# Reshaping a minibinder against a phosphoesterase

The target is a phosphoesterase, with this sequence: MQRIGGRRGAGSPLVGVISDTHGLLRPEAVAALAGVDTIVHAGDIGSAEILDALRRIAPVIAVRGNNDRDAWAAALPEIARLEIGETRIWVVHDLKELAEDPASAGVGVVISGHSHRPRVERQAGLLLLNPGSAGPRRFSLPVAVARLHLAPAGPRAEIVELAVAGPGRGSRPTRRRGLDGARGTGAVSAGGGAR

Its site combines an exposed β-strand edge with neighboring helices and loops. The starting design is a 92-residue minibinder: QSLAEALAEFAERLRRLSSSKNEKEKKKERKLVLFIKAKREGDTTRYTIRIEGKGYTAAELEVIIELYAFMLKRQGKEVEIELKVKGSYSHQ

Co-folded model of the target and the binder:
């Protein structure tokens, strides 16, 4: 029997978004990207083998980050402008590198990395998405990827915080001695980052 | 051939092209923009790829777009490739 083509092609496009791997591709990241139609890597990849591994999951679109200086990265663009279905998406590692206003160009999503800080922010018809870093931890920042749904009602992003071993990866926020969330940000399914 | 091996090969081809003496002076402010359109057609997805490269020669852009076609090509997928240089300016 076949439920193959209909199932896979029937839903809205799902884009896996990963960034700042810095030479480390975690099994948890691979699991979180399962089933996506396309993967976007927003730069600071660190190793060509990471692109190879991601390509086994889905077609890969990658831009060069400021640390991708090895010879293998020479052909990666600084900017990728995508049109997937009816959604225009711009990908750049560092937002400061954009010279043109995405809103004026009818862009629905801007994907970036660099800061290692997950971000899902809406400005009118524009979604600003940073998946965070999927690589080695930096300070107490979360380790994460994102899933971007290109639904007819508009793009919607979900940060997926990875449950990785080690300090600063609090999947157990039981001991939040801190003050309440005067700064609640992560409007996502990923657990709140421990600080 | 793995993607890592292909990337290394394409990078070397680019290095050889960039070693031309007169070409180096024109490349101070290089910028490479990749355009990809993905359109579902029945049970397959058609990719259309375009590249614009300020400060790149046509030969260099051909190598880059060939690599991207390789990166996007999977068994059973169609890739349509279109090469354009930003500015309409010939490098001949």
């Amino acid at each position: 029997m076949q439920r193959i083509g209909g199932r896979r092609g029937a839903g809205s496009p799902l884009v896996g978004v990963i960034s700042d791997t810095h030479g480390l591709l975690r099994p948890e990241a691979v699991a979180a990207l399962a089933g996506v139609d396309t993967i976007v890597h927003a730069g600071d990849i660190g190793s060509a083998e990471i692109l190879d591994a991601l390509r086994r999951i889905a077609p890969v679109i990658a831009v060069r980050g400021n640390n991708d200086r090895d010879a293998w990265a020479a052909a990666l663009p600084e900017i990728a402008r995508l049109e997937i279905g009816e959604t225009r998406i711009w990908v750049v590692h560092d937002l400061k590198e954009l010279a043109e206003d995405p809103a004026s160009a009818g862009v629905g999503v801007v994907i970036s990395g660099h800061s290692h800080r997950p971000r899902v922010e809406r400005q009118a018809g524009l979604l600003l998405l940073n998946p965070g870093s999927a690589g080695p931890r930096r300070f107490s920042l979360p380790v994460a990827v994102a899933r971007l749904h290109l639904a007819p009602a508009g793009p919607r992003a979900e940060i997926v915080e990875l449950a990785v071993a080690g300090p600063g990866r609090g999947s157990r926020p039981t001991r939040r001695r801190g003050l309440d969330g005067a700064r609640g940000t992560g409007a996502v399914s990923a657990g709140g980052g421990a600080r | 051939q793995s993607l890592a091996e292909a990337l290394a090969e394409f990078a070397e081809r680019l290095r050889r092209l960039s070693s031309s003496k007169n070409e180096k002076e024109k490349k101070k402010e290089r910028k490479l923009v990749l355009f990809i359109k993905a359109k579902r057609e029945g049970d397959t997805t058609r990719y259309t790829i375009r590249i614009e490269g300020k400060g790149y020669t046509a030969a260099e852009l051909e190598v880059i777009i060939e690599l991207y076609a390789f990166m996007l090509k999977r068994q059973g997928k169609e890739v349509e490739i279109e090469l354009k240089v930003k500015g309409s300016y010939s490098h001949q």

The binder's first strand, from Leu32 to Ala38, pairs with the target's backbone from Glu78 to Gly85. Its first helix lies against the target's Ala48–Arg55 and Ala71–Ala75 stretches, while its third helix and the following loop reach the surface around target Pro59 and Pro77. All structures and outcomes here come from computer prediction, and none has been measured in a laboratory.

Each round makes several swaps in the parent, the best design up to that point. Swapped residues always belong to the binder.

1. Ala4Gly/Leu34Lys/Lys73Arg changes a helix alanine resting on target Ala48 and Glu49, a strand leucine against target Pro77, and a loop lysine grazing target Arg55. Computed binding goes down, and the parent stays. Gly4 and Arg73 make no lasting contact, and binder Leu3 loses its backbone hydrogen bond to target Asp52. Lys34 preserves the strand pairing, but its charge probably suits the nonpolar proline ring poorly, and glycine may also loosen the helix.

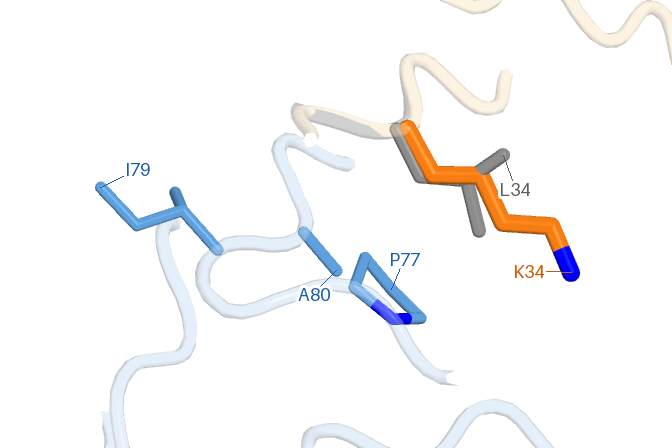
Leu34Lys is shown with the old side chain in gray, the new one in orange, and target Pro77, Ile79 and Ala80 in blue. Only one of the repeated predictions is pictured each time, with dashes for its possible hydrogen bonds; the description keeps to bonds found in a majority of the models.

2. Leu3Glu/Phe35Lys/Asp43Ser replaces a helix leucine nestled among target Leu51, Asp52 and Arg55, a strand phenylalanine lying on target Arg81, and a loop aspartate with no regular partner. The variant is predicted to bind worse and is dropped. Glu3 only brushes target Arg55, binder Ala4 loses its contacts, and Lys35 brings a positive charge close to target Arg81. Both lost packing and repulsion could contribute.

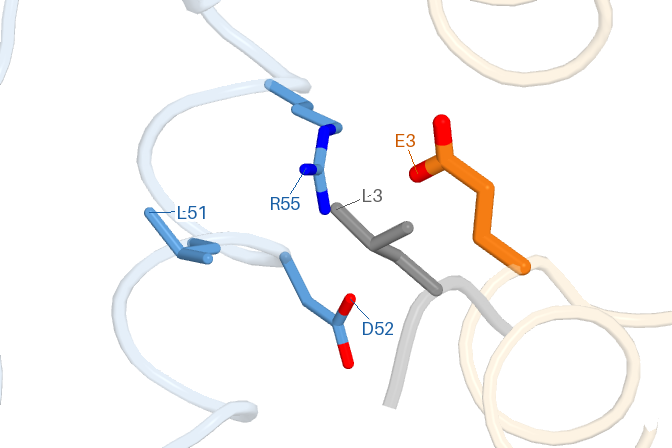
Leu3Glu is shown beside target Leu51, Asp52 and Arg55.

3. Lys37Arg/Lys77Val alters two strand lysines, the first against target Glu83 and the second just reaching target Pro59. The modelled interface improves, and both swaps enter the parent. Arg37 forms a salt bridge with target Glu83, whereas Val77 remains marginal. Arginine's guanidinium group pairs well with a carboxylate, making it the likelier contributor, though the swaps are not tested apart.

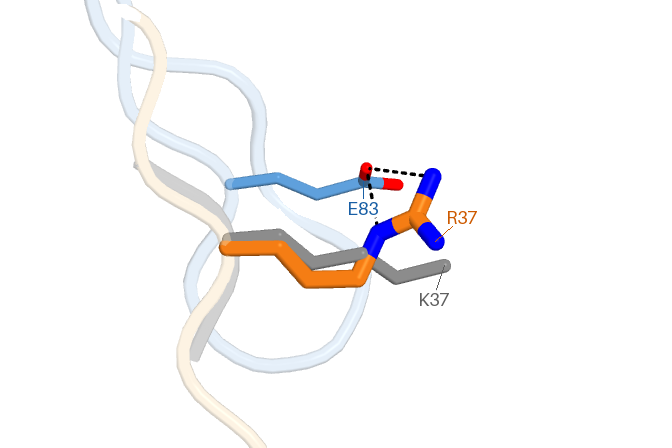
Lys37Arg is shown with target Glu83.

4. Val33Thr/Glu80Lys changes a strand valine touching target Ile79 and Arg81, and a third-strand glutamate outside the interface. Computed binding is essentially unchanged, so the parent is retained. Thr33 meets the same residues and Lys80 stays unengaged. Threonine shares valine's branched shape, which may be what this position mainly requires.

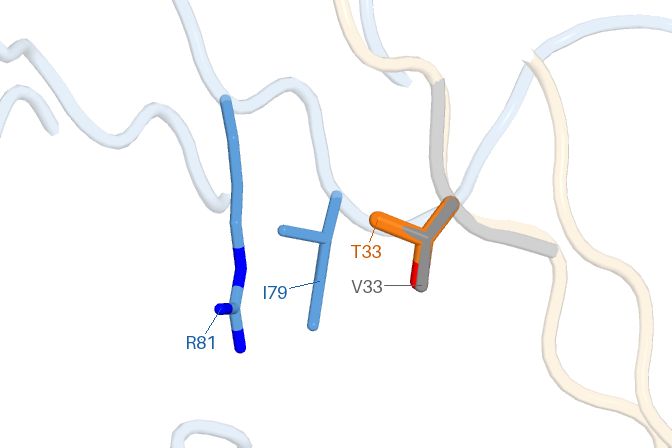
Val33Thr is shown beside target Ile79 and Arg81.

5. Ala4Ile/Asp43Gln/Leu67Arg replaces the alanine against target Ala48 and Glu49, an aspartate that in this parent forms a salt bridge with target Arg7, and a third-helix leucine skimming target Ala75. Computed binding goes down sharply, and the swaps are discarded. The binder can no longer be placed reliably, so there are no contacts to explain the result. Crowding at position 4, a charge beside a nonpolar patch and the removed salt bridge are all possible causes.

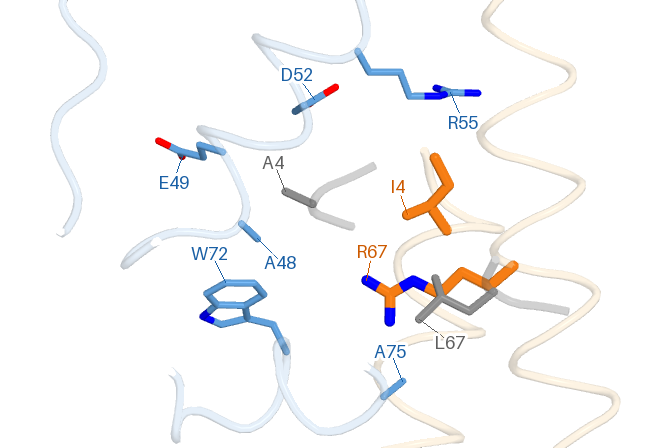
Ala4Ile/Leu67Arg is laid onto the parent's pose, near target Ala48, Glu49, Trp72 and Ala75.

6. Ala11Arg/Leu34Arg/Ile64Lys puts positive charges where nonpolar side chains meet target Ala71, Pro77 and Ala75, respectively. The modelled interface deteriorates badly, and the parent stands. Arg11 keeps its contact, and Arg34 retains the strand pairing while adding a hydrogen bond to the backbone of target Ala75. However, Lys64 disengages, the binder shifts, and its Leu3 leaves target Leu51 and Asp52. This largely nonpolar patch probably cannot repay the cost of stripping water from so much charge.

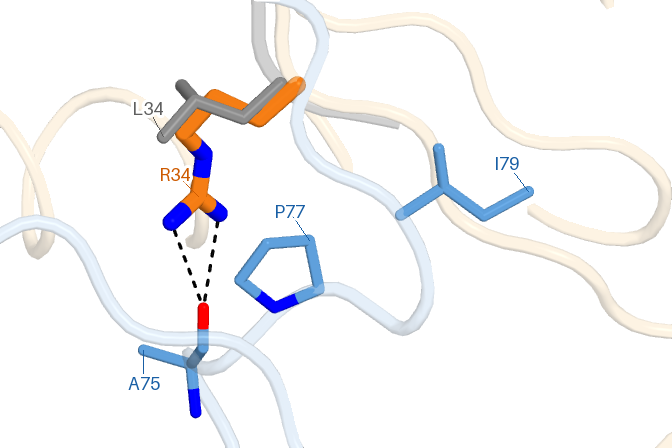
Leu34Arg is shown with target Ala75, Pro77 and Ile79.

7. Ser2Gly/Ala11Pro/Leu72Tyr changes a serine grazing target Asp52, the helix alanine on target Ala71, and a third-helix leucine in light contact with target Pro59, Val60 and Ile61. This design is predicted to bind worse and is set aside. Tyr72 hydrogen-bonds to the backbone of target Val60 and Pro11 still meets target Ala71, but Gly2 has no partner and binder Leu3 loses its hydrogen bond to target Asp52. Proline lacks the amide hydrogen a helix needs, so distortion of the first helix is a plausible cause.

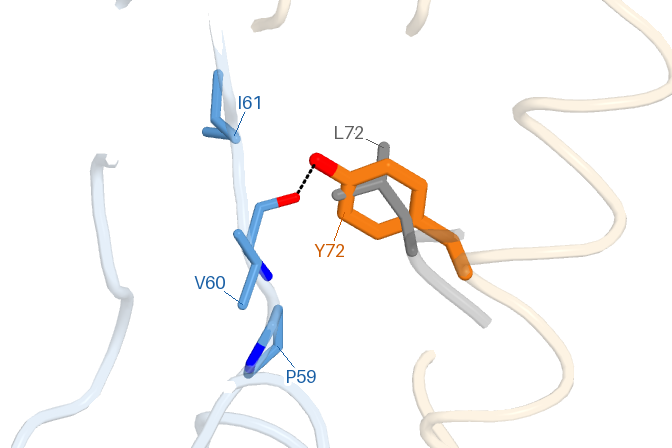
Leu72Tyr is shown beside target Pro59, Val60 and Ile61.

8. Leu32Glu/Asp43Glu replaces a strand leucine that rests on target Pro77 and makes backbone hydrogen bonds with target Glu78 and Ile79, and lengthens the aspartate paired with target Arg7. Computed binding goes down, and neither swap is kept. Glu32 merely skims the target from Leu76 to Ile79, without those hydrogen bonds, and Glu43 loses the salt bridge. A carboxylate is probably a poor match for the target's Pro77 and acidic Glu78.

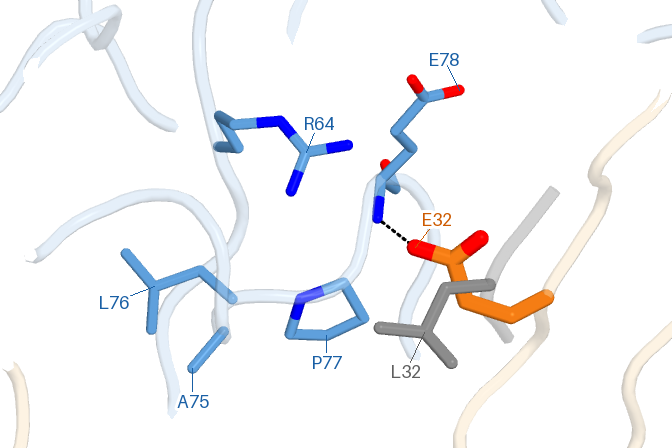
Leu32Glu is shown with target Arg64, Ala75, Leu76, Pro77 and Glu78.

9. Ala11Gly/Ala38Ile trims the alanine on target Ala71 and enlarges a strand alanine that touches target Ile84 and pairs with the backbone of target Glu83. The variant is predicted to bind better and becomes the parent. Ile38 keeps the same partners, while Gly11 only grazes target Ala71 and Ala74. Binder Ala4 gains a backbone hydrogen bond to target Asp52, and binder Leu14 reaches target Ala75. Isoleucine favors strands and offers more nonpolar surface, and glycine may let the helix settle, so either could be responsible.

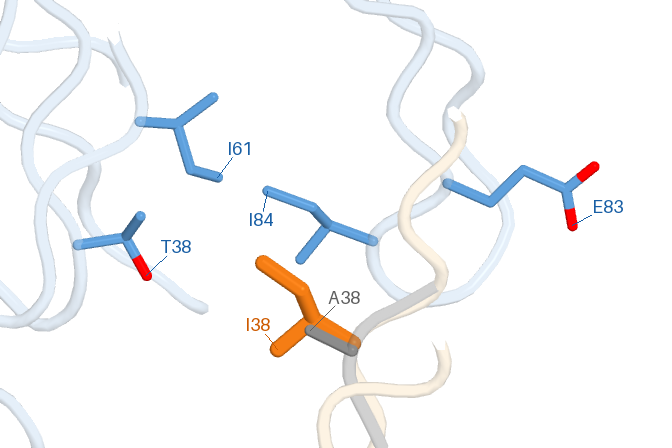
Ala38Ile is shown among target Thr38, Ile61, Glu83 and Ile84.

10. Ala8Arg/Phe10Tyr/Gln75Ala changes a helix alanine at the edge of target Trp72 and two residues with no consistent contact. Computed binding goes up, and all three swaps are carried forward. Arg8 forms a salt bridge with target Glu49, although binder Ala4 gives up its hydrogen bond to target Asp52. The binder's Tyr10 and Ala75 remain unengaged, so the new charge pair is the likeliest explanation, though it is not tested alone.

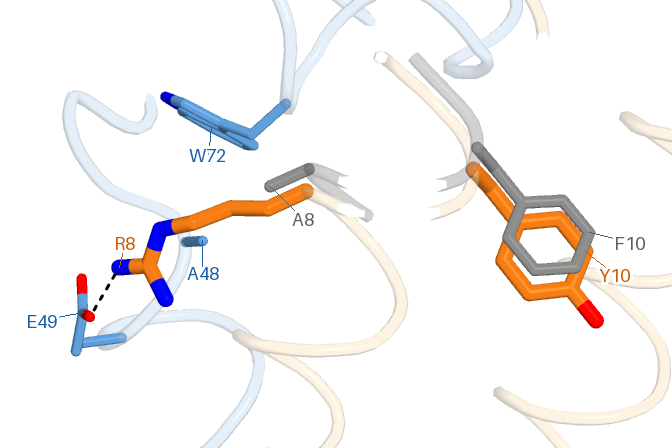
Ala8Arg/Phe10Tyr is shown with target Ala48, Glu49 and Trp72.

11. Gly11Ala/Leu34Phe/Leu67Phe restores a methyl group near target Ala71 and Ala74, and puts rings in place of the leucines that rest on target Pro77 and brush target Ala75. The modelled interface deteriorates, leaving the parent in place. Phe34 keeps the strand pairing, Ala11 meets target Ala71 and Trp72, and Phe67 lies against target Ala75 and Leu76. Yet binder Leu3 loses its hydrogen bond to target Asp52, and binder Ala4 leaves that residue. The added bulk may nudge the first helix out of position.

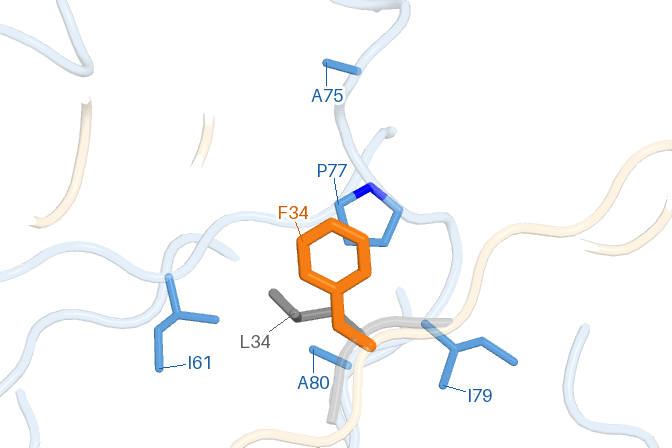
Leu34Phe is shown among target Ile61, Ala75, Pro77, Ile79 and Ala80.

12. Leu3Asn/Leu14Met replaces two first-helix leucines, one against target Leu51, Asp52 and Arg55, the other against target Ala74 and Ala75. Computed binding stays about level, and the parent is kept. Asn3 retains only the backbone hydrogen bond to target Asp52, and Met14 disengages. New hydrogen bonds from binder Ser2 and Ala4 to target Asp52, with binder Tyr10 reaching target Ala74, may offset the lost packing.

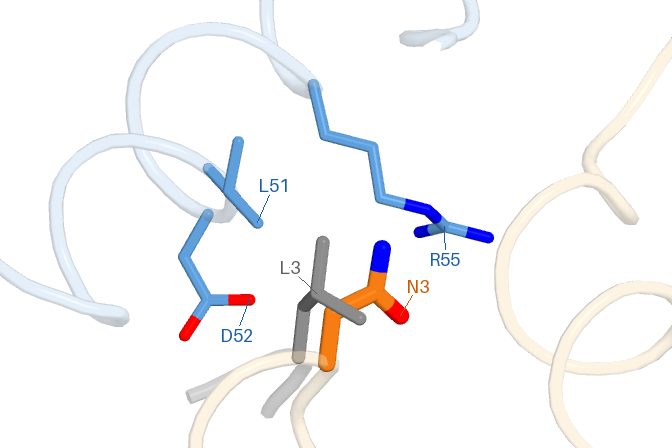
Leu3Asn is shown beside target Leu51, Asp52 and Arg55.

13. Leu32Phe/Tyr68Trp enlarges two residues that both touch target Pro77. The variant is predicted to bind about as well as the parent and is not adopted. Phe32 spreads over target Ala75, Leu76 and Pro77 but loses its backbone hydrogen bonds. Trp68 adds contact with target Ile61, Ala62 and Leu76 and hydrogen-bonds to the backbone of target Ala75. Broader packing appears to balance shorter strand pairing.

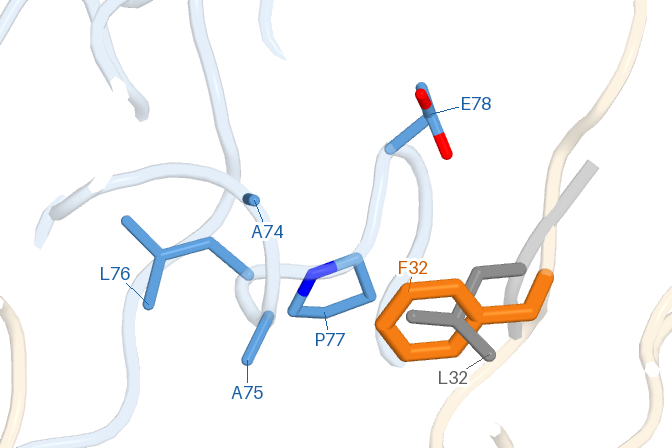
Leu32Phe is shown along the target stretch from Ala74 to Glu78.

14. Leu3Phe/Arg37Glu/Arg40Asn changes the leucine among target Leu51, Asp52 and Arg55, the arginine against target Glu83, and an arginine hydrogen-bonded to the backbone of target Gly11. Computed binding goes down, so the swaps are dropped. Phe3 touches the same residues but lacks the hydrogen bond to target Asp52, Asn40 has no partner, and Glu37 sits close to the like charge of target Glu83. Repulsion there would fit round 3, though the lost hydrogen bonds may matter too.

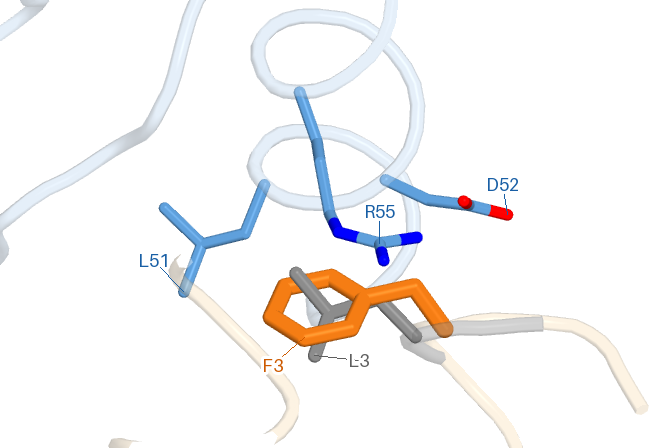
Leu3Phe is shown with target Leu51, Asp52 and Arg55.

15. Ser2Tyr/Leu14Trp/Lys73Gln alters the serine grazing target Asp52, the leucine on target Ala74 and Ala75, and a lysine whose backbone hydrogen-bonds to target Arg55. The modelled interface deteriorates, and the parent remains. Each new residue keeps its predecessor's contacts, but binder Leu32 loses its hydrogen bonds to target Glu78 and Ile79. The bulky tryptophan may displace that end of the strand without the same compensation seen in round 13.

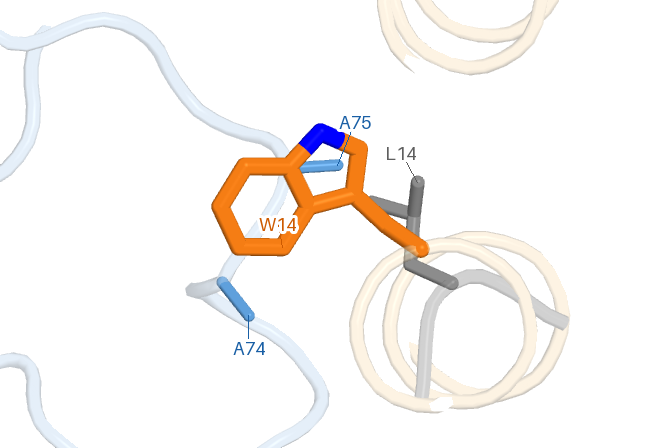
Leu14Trp is shown beside target Ala74 and Ala75.

The best design overall comes from round 10 and is predicted to bind far better than the start, with a confidently modelled interface. It carries Ala8Arg/Phe10Tyr/Ala11Gly/Lys37Arg/Ala38Ile/Gln75Ala/Lys77Val.

Its sequence is: QSLAEALREYGERLRRLSSSKNEKEKKKERKLVLFIRIKREGDTTRYTIRIEGKGYTAAELEVIIELYAFMLKRAGVEVEIELKVKGSYSHQ

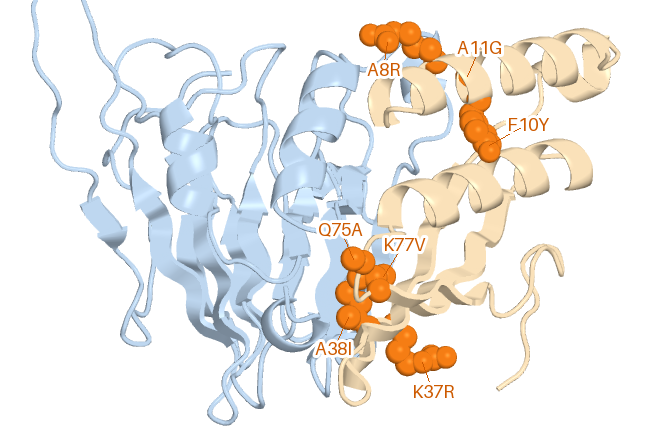
The whole final complex is shown with the target in pale blue, the binder in pale orange, and side chains that differ from the start as orange spheres.

Against this target, the predictions favor a binder strand paired with the target's backbone from Glu78 to Glu83. Along that strand they favor leucines at 32 and 34 against target Pro77, isoleucines at 36 and 38 against target Ile61 and Ile84, Phe35 on target Arg81, and arginines at 37 and 40, facing target Glu83 and the backbone of target Gly11. Position 33 accepts valine or threonine.

In the binder's first helix, they favor a small alanine at 4, leucines at 3, 7 and 14, and arginine at 8 opposite target Glu49, although Asn3 with Met14 is tolerated. Glycine at 11 is favored in company with Ile38. Binder Ile64 and Tyr68 supply nonpolar contact with target Ala75 and Pro77, while the backbone at the end of the third helix hydrogen-bonds to target Arg55.

Because the swaps come in groups, lessons about single positions remain inferences. The predictions disfavor designs that put charge against the target's Ala75–Pro77 patch, like charges beside target Arg81 or Glu83, proline within the first helix, or extra bulk that gains local contact while unseating another part of the interface.